Engineer: This site on human papillomavirus protein E6 mixes two kinds of chemistry. Greasy side chains from a helix and a nearby loop lie exposed, with lysines on one side and aspartates on the other. A binder has to cover the grease without mismatching the charge. What are we working from?

Analyst: From models only. Both the structures and the binding calls are computed, the calls resting on how the predicted interfaces score, and nothing here is measured.

Engineer: Then here are the two chains. The binder is a small helical protein.

Target, E6: MAAEHPTDLKTYCRQFGLDLFDVTLRCIFCNCVLDLVELAKFHKKCLCLVWRHGVAYAGCSKCLCLSAKFEAEKHFQCSAKVDCLPYLLKTPLAEICIRCYYCLGLLDLQEKCDLAAREKPACLIRGYWRGPCRLCIDRDI

Starting binder: PDELLAEAIRIARPFRRRLRAGELTRGGLREFRNMVRRLLREIDRSESSSEEDKEAAKAVADFLYELIEEMLDGRLLSNYEKSR

Predicted starting complex, target first:
Amino acid sequence: MAAEHPTDLKTYCRQFGLDLFDVTLRCIFCNCVLDLVELAKFHKKCLCLVWRHGVAYAGCSKCLCLSAKFEAEKHFQCSAKVDCLPYLLKTPLAEICIRCYYCLGLLDLQEKCDLAAREKPACLIRGYWRGPCRLCIDRDI
Amino acid sequence: PDELLAEAIRIARPFRRRLRAGELTRGGLREFRNMVRRLLREIDRSESSSEEDKEAAKAVADFLYELIEEMLDGRLLSNYEKSR
């Protein structure tokens, strides 16, 4: 039987007979409908849909940034230098998932390499590694 | 609105219309792919748009490109043709 509540956007669209341009999703936080730009941003971040009472929700970029701030304040665990992560995790840097702790965007390899070269830390927050993406790196942290 | 994002939307609208109408052919998909490829190059070369504006335009362009490539790969288009 197919998954009752798919969390991957492509799987969701296929299961319900929608294409990615016809899907209507609301933000779980502010209940606003995501327009094409916001839906494309959400999809690119590879985030999961959240199900409430049989309805799937996404997250808009503004609310995701607020959520990221809240998680960092409430669920900080530790930090480690990015260049040390491959050793600590026994995993190549290209394969280590790091999200931006300001916007939750998924860091690409160049972003991860830049952080390592700058000797920047990544923070472990609620079990996931966070560091600044190229759009956010010039903020005060 | 930024010119790059506006261009991405100008590509997306007719693509969506033809997709909904069942009017996309392999030739049409290749035409849209070429338009998106040109836009992605313009995004990469732009010095006048902010990084935030380029990121928004790129998100839409990548979104279009991913769907077009999946349809050209034959898996989605084949399923679509079977259901039509």

Engineer: The first mutation is V60M. V60 sits on the binder's helix 3 and packs against the target's V37. What does methionine do there?

Analyst: It is predicted to impair binding, so V60 stays. The model no longer settles on a trustworthy pose, which leaves no new contacts to read. Perhaps the longer, more flexible side chain fits less well where compact valine sat.

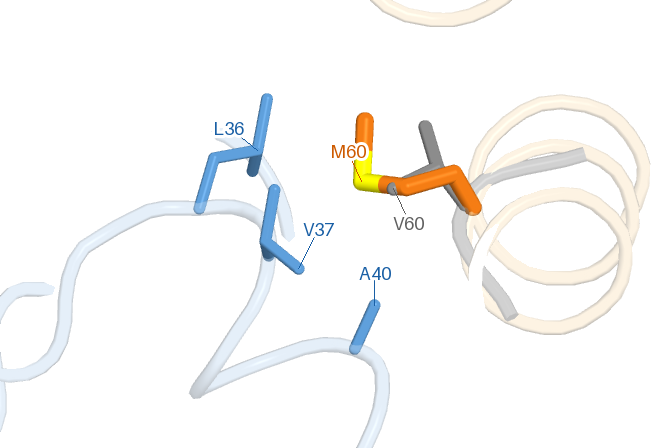
V60M, with the old side chain in gray, the new one in orange and the target's L36, V37 and A40 in blue. These views use one predicted model apiece and draw its polar contacts as dashes; the discussion ignores those that don't recur across predictions.

Engineer: What about V60M + L64Y? L64 is also on helix 3, packing on the target's F21.

Analyst: This variant is predicted to impair binding strongly, and again no reliable pose emerges. Since V60M alone does less damage, tyrosine at 64 probably adds to the harm, perhaps because it is bulkier and more polar than leucine. The running best is still the starting design.

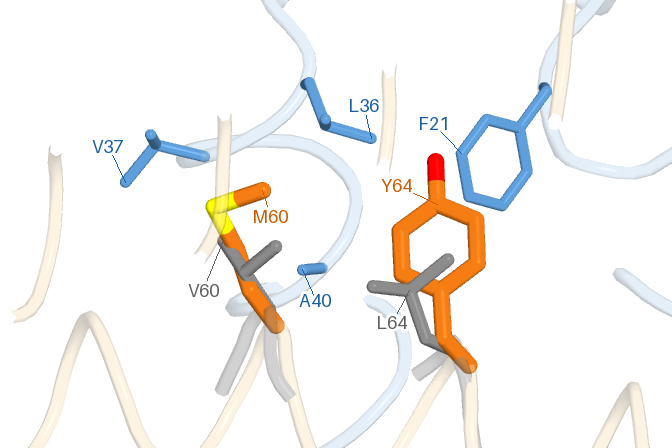
V60M + L64Y laid onto the earlier design's pose, with the target's F21, L36, V37 and A40.

Engineer: Next, four together: L5F + F15L + E52R + E55D. On helix 1, L5 packs on V37 and F15 on F21. On helix 3, E52 only grazes the target's L135, while E55 packs on L135 and pairs with K44.

Analyst: Together they are predicted to impair binding, and the starting design holds. The bound arrangement is too uncertain to show which contacts survive. With four changes at once, no single one can be blamed.

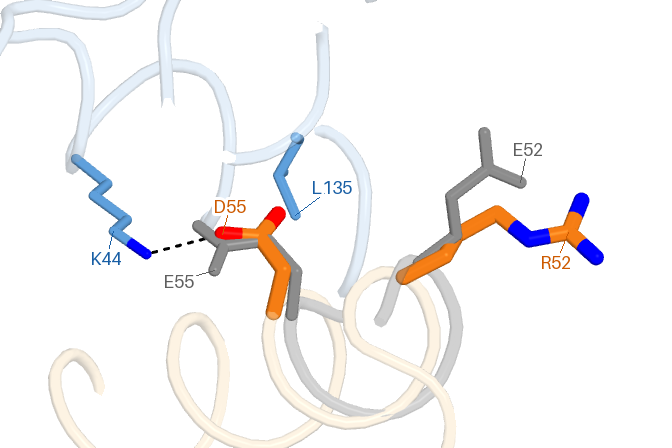
E52R and E55D, with the target's K44 and L135.

Engineer: L5F returns, now with A59E. A59 is on helix 3, against the target's A40 and K41.

Analyst: The prediction is a large loss of binding, with no dependable pose, and neither mutation is kept. Glutamate's charge should suit K41, so size is the likelier problem at 59, where small alanine lies close to the target. L5F may share the blame.

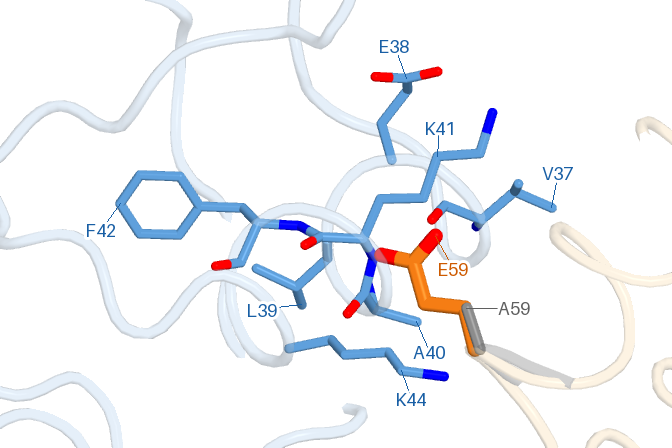
A59E laid onto the earlier design's pose, with target residues V37 to K41, F42 and K44.

Engineer: Consider E55D + E70Q. E55 has its K44 salt bridge and L135 packing, and E70, further along helix 3, packs on K10 and forms a salt bridge with it.

Analyst: Binding is predicted to stay about the same, so the starting design remains the running best. D55 keeps L135 but loses the K44 salt bridge, and Q70 makes only slight contact with K10. Aspartate is shorter and glutamine uncharged, which may explain the lost pairings, though the pair as a whole appears tolerated.

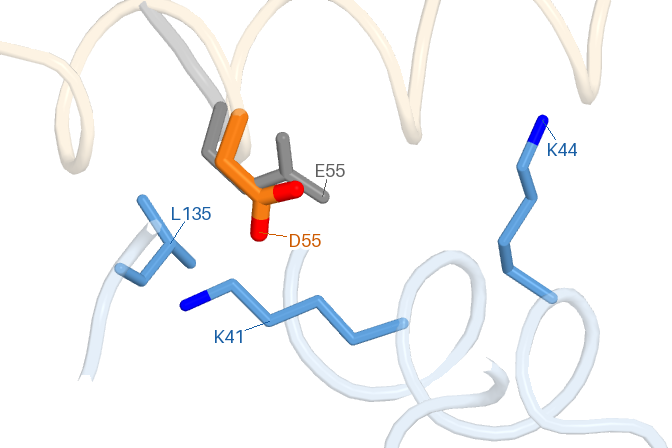
E55D, with the target's K41, K44 and L135.

Engineer: And E55R alone, reversing the charge beside K44?

Analyst: It is predicted to impair binding severely, and E55 stays. There is no confident pose to inspect, but the likely reason is simple: arginine and lysine are both positive, so an attraction becomes a repulsion.

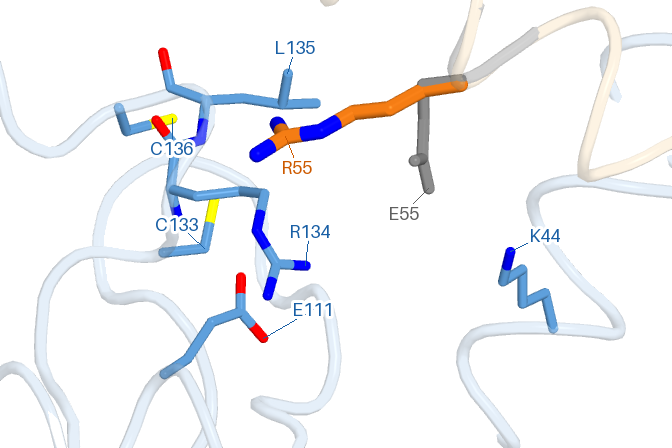
E55R laid onto the earlier design's pose, with the target's K44, E111 and C133 to C136.

Engineer: Now I9L + F63M. I9, on helix 1, has no steady target contact. F63, on helix 3, packs across L20, F21, L36, L39, A40 and H43.

Analyst: The pair is predicted to improve binding, and both mutations carry forward. L9 now packs on L36, while M63 keeps L20, F21, A40 and H43. R16 on helix 1 loses its salt bridge with D22. Leucine and flexible methionine may share the greasy surface better, but the two effects can't be separated.

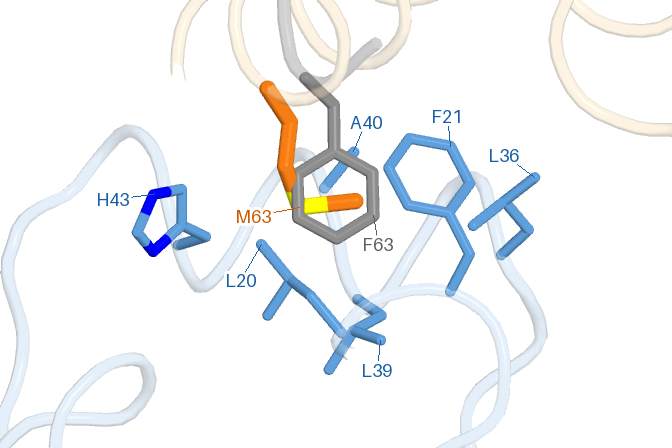
F63M, with the target's L20, F21, L36, L39, A40 and H43.

Engineer: On that new running best, try L77K. L77 is on helix 4 and has no steady contact with the target.

Analyst: It is predicted to improve binding, so K77 is kept. Lysine doesn't reach the target either, and the contacts don't explain the gain.

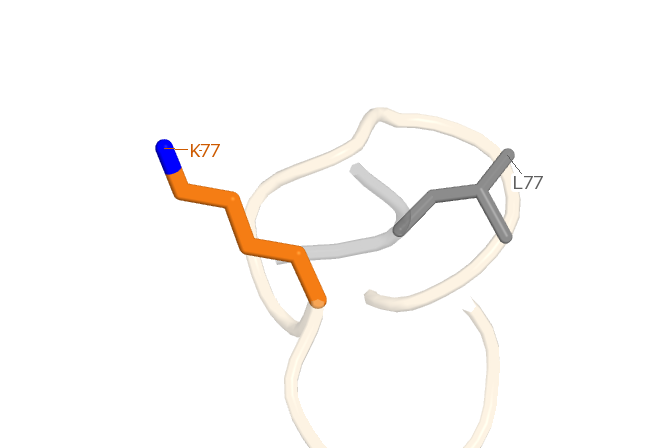
L77K, with no target residue close enough to be drawn.

Engineer: E52M next, where E52 only brushes L135?

Analyst: Binding is predicted to be essentially unchanged, and E52 stays. M52 has no steady contact, although L67 on helix 3 now packs on F21. So little was touching at 52 that there was probably little to lose.

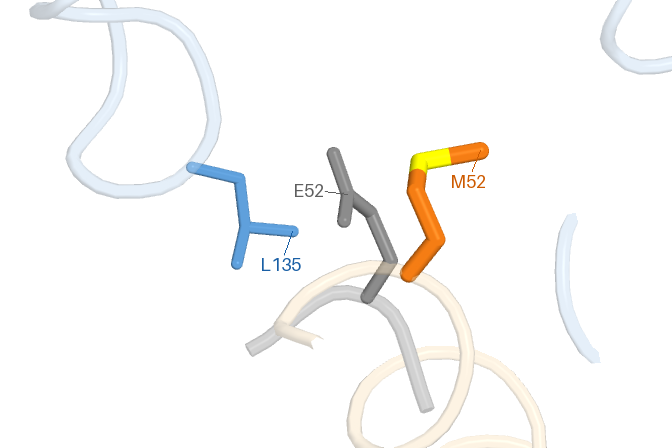
E52M, with the target's L135.

Engineer: How about A56W + L64V? A56 lies on helix 3 with a light touch on V37 and K41, and L64 packs on F21.

Analyst: This variant is predicted to impair binding, and neither mutation is adopted. Yet W56 packs on K41, V64 still packs on F21, and L9, M63 and L67 pick up contacts as well. The contact list doesn't account for the loss. It is a useful warning that more contacts need not mean a better predicted binder.

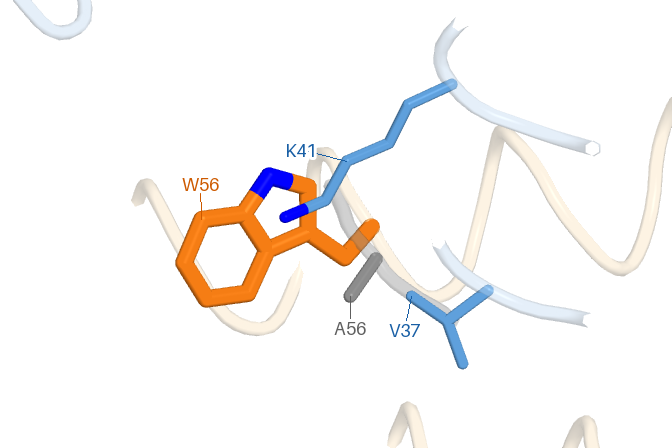
A56W, with the target's V37 and K41.

Engineer: Another group: E3P + L5T + R30K + V36A. Only L5, packing on V37, has a steady target contact. E3 is on helix 1, and R30 and V36 are on helix 2.

Analyst: Together they are predicted to improve binding, and all four join the running best. T5 merely grazes V37, but L9 now packs on both L36 and V37, and L67 on F21. L9 may make up for what L5 gave, though the gain can't be assigned to any one mutation.

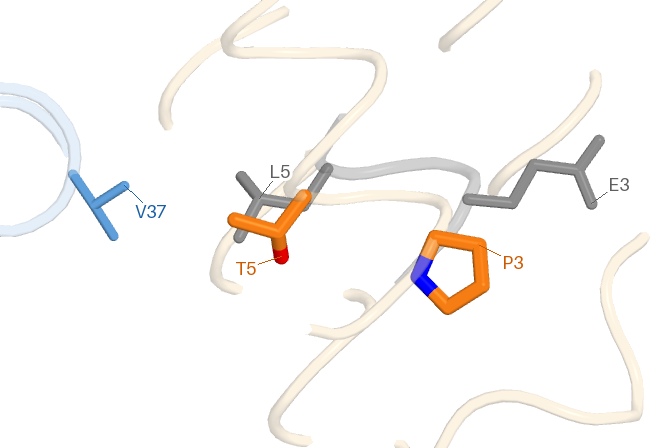
E3P and L5T, with the target's V37.

Engineer: L19G + R20D changes the end of helix 1, where L19 packs on the target's D19 and R20 forms a salt bridge with D22.

Analyst: The predicted effect is close to nil, so the running best is unchanged. That is surprising, because both positions lose their contacts, as do F15 with F21 and E55 with K44. Aspartate facing D22 is a poor charge match, and the contacts don't explain why no penalty appears.

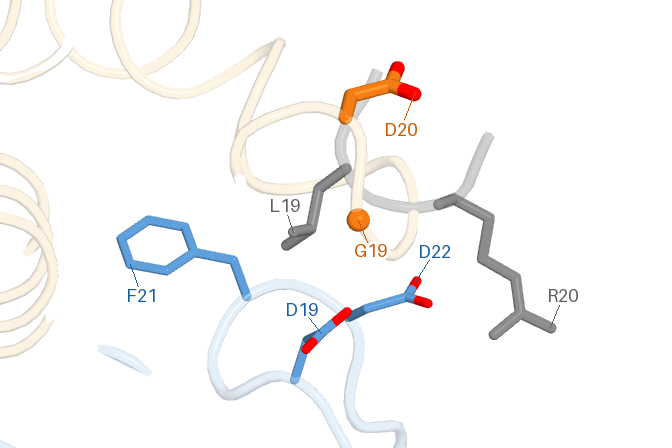
L19G + R20D, with the target's D19, F21 and D22.

Engineer: Back to E52, this time E52I. Does a branched greasy side chain catch L135?

Analyst: No. I52 makes no steady contact, and binding is predicted to hold level, as with methionine. E52 is retained, and the position seems to sit too far out to matter much.

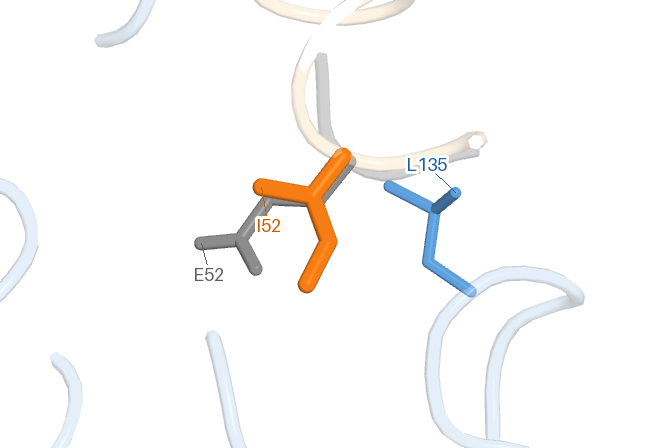
E52I, with the target's L135.

Engineer: Then M63L + E70D. M63 covers L20, F21, A40 and H43, and E70 has its salt bridge with K10.

Analyst: Binding is predicted to be about the same, and M63 and E70 stay. L63 packs on the same four residues, D70 keeps the salt bridge, and E66 gains packing on H43. Grease replaces grease and acid replaces acid, which probably explains the small effect.

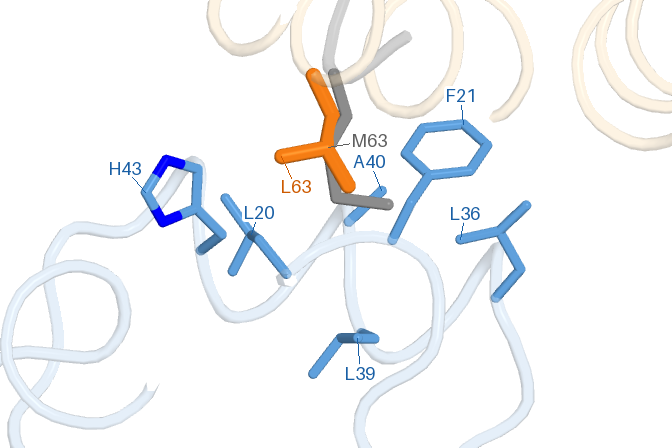
M63L, with the target's L20, F21, L36, L39, A40 and H43.

Engineer: A larger set is E55K + M63L + L64H + E66Q. E55 pairs with K44 and packs on L135, M63 and L64 pack on the greasy surface, and E66 has a salt bridge with K10 and a hydrogen bond to H43.

Analyst: The set is predicted to impair binding strongly, and none of it is kept. The model gives no pose worth reading. E55K puts like charge beside K44, as E55R did, so it is a reasonable suspect, but the others aren't cleared.

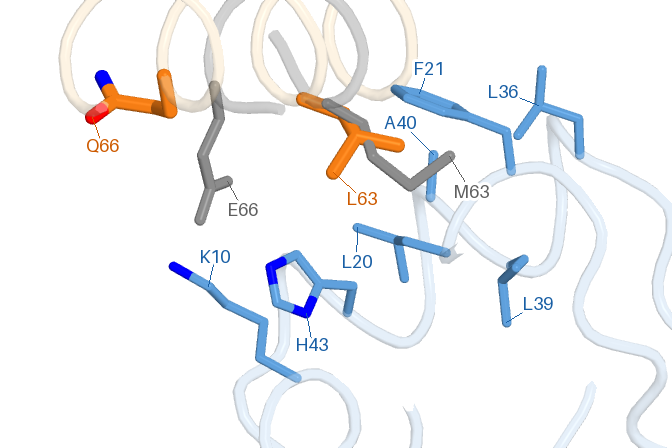
M63L and E66Q, with the target's K10, L20, F21, L36, L39, A40 and H43.

Engineer: Can E66F isolate that position?

Analyst: Yes, and it is predicted to impair binding badly, so E66 stays. F66 makes no steady target contact. An uncharged ring can't replace glutamate's salt bridge with K10, which is the likely reason.

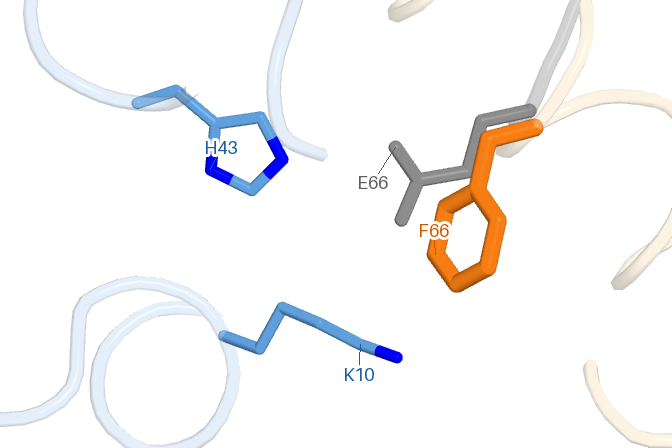
E66F, with the target's K10 and H43.

Engineer: What of A12T + F15K + E51P + E66R? A12 and F15 pack on F21 from helix 1, E51 just touches L135 from helix 3, and E66 is as before.

Analyst: Together they are predicted to impair binding, and the running best stands. T12 still packs on F21 and P51 still skims L135, but K15 and R66 have no steady contact, and L19 loses D19. Losing a greasy contact and an acidic one may both matter, but the group can't be divided.

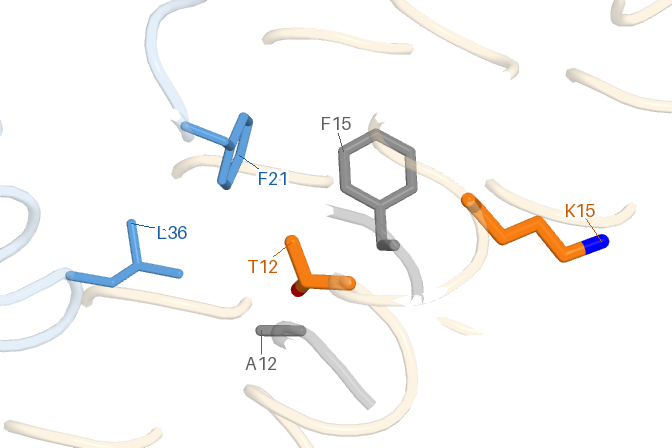
A12T and F15K, with the target's F21 and L36.

Engineer: E51P appears again, now with L67Y. L67 is on helix 3, packing on F21.

Analyst: This pair is predicted to improve binding, and both mutations are carried forward. P51 touches L135 as lightly as E51 did. Y67 packs on L20 and F21 and forms a hydrogen bond to D19. Tyrosine offers both an aromatic ring and a polar group, which probably suits this mixed spot, though E51P may contribute.

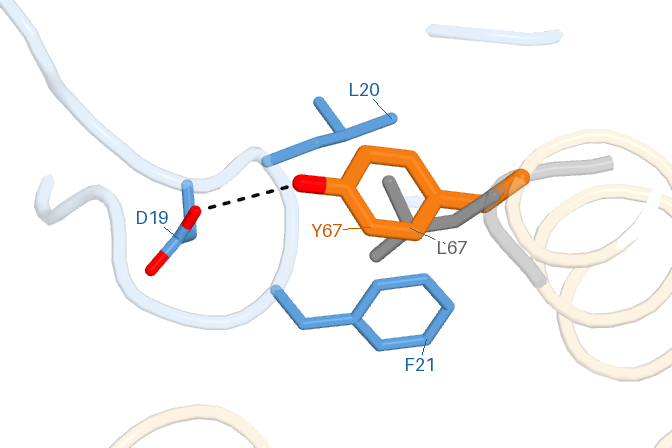
L67Y, with the target's D19, L20 and F21.

Engineer: So where does that leave the design?

Analyst: This last variant is the overall best, predicted to bind far better than the start. It carries E3P, L5T, I9L, R30K, V36A, E51P, F63M, L67Y and L77K.

Final binder: PDPLTAEALRIARPFRRRLRAGELTRGGLKEFRNMARRLLREIDRSESSSPEDKEAAKAVADMLYEYIEEMLDGRLKSNYEKSR

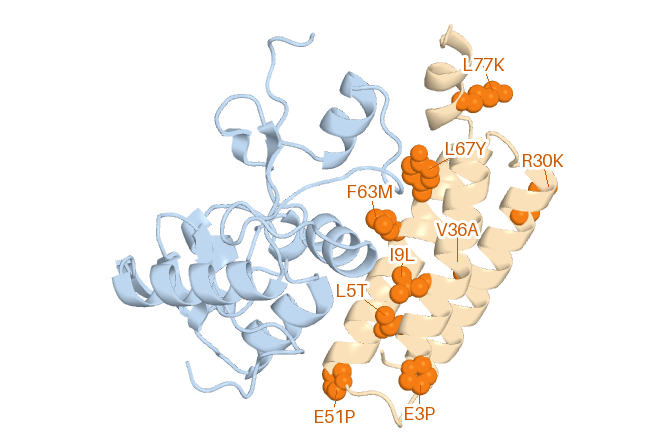
The whole final complex, with the target in pale blue, the binder in pale orange and the side chains that differ from the start as orange spheres.

Engineer: What does this target want from a binder?

Analyst: The predictions favor a greasy centre with acids facing the lysines. On helix 3, keep 60 compact and greasy against V37, and 59 small beside A40 and K41. Position 63 accepts methionine or leucine over L20, F21, A40 and H43. Leucine at 64 is the safest choice seen against F21, though its replacements were never tested alone. Tyrosine at 67 looks promising beside D19, L20 and F21. On helix 1, leucine at 9 can cover L36 and V37, and F15 packs on F21.

For charge, keep an acid at 55 near K44 and avoid arginine or lysine there. Glutamate is favored at 66, even though its contacts with K10 and H43 are not steady in the final model. Position 70 is more forgiving: aspartate and glutamine both appear in variants with little predicted change. R20 pairs with D22, but that contact's value is unclear, since losing it cost nothing visible. Position 52 seems to matter little. Above all, avoid positive charge facing the lysines and bulk where the helices sit close, and don't judge a variant by its contact count alone.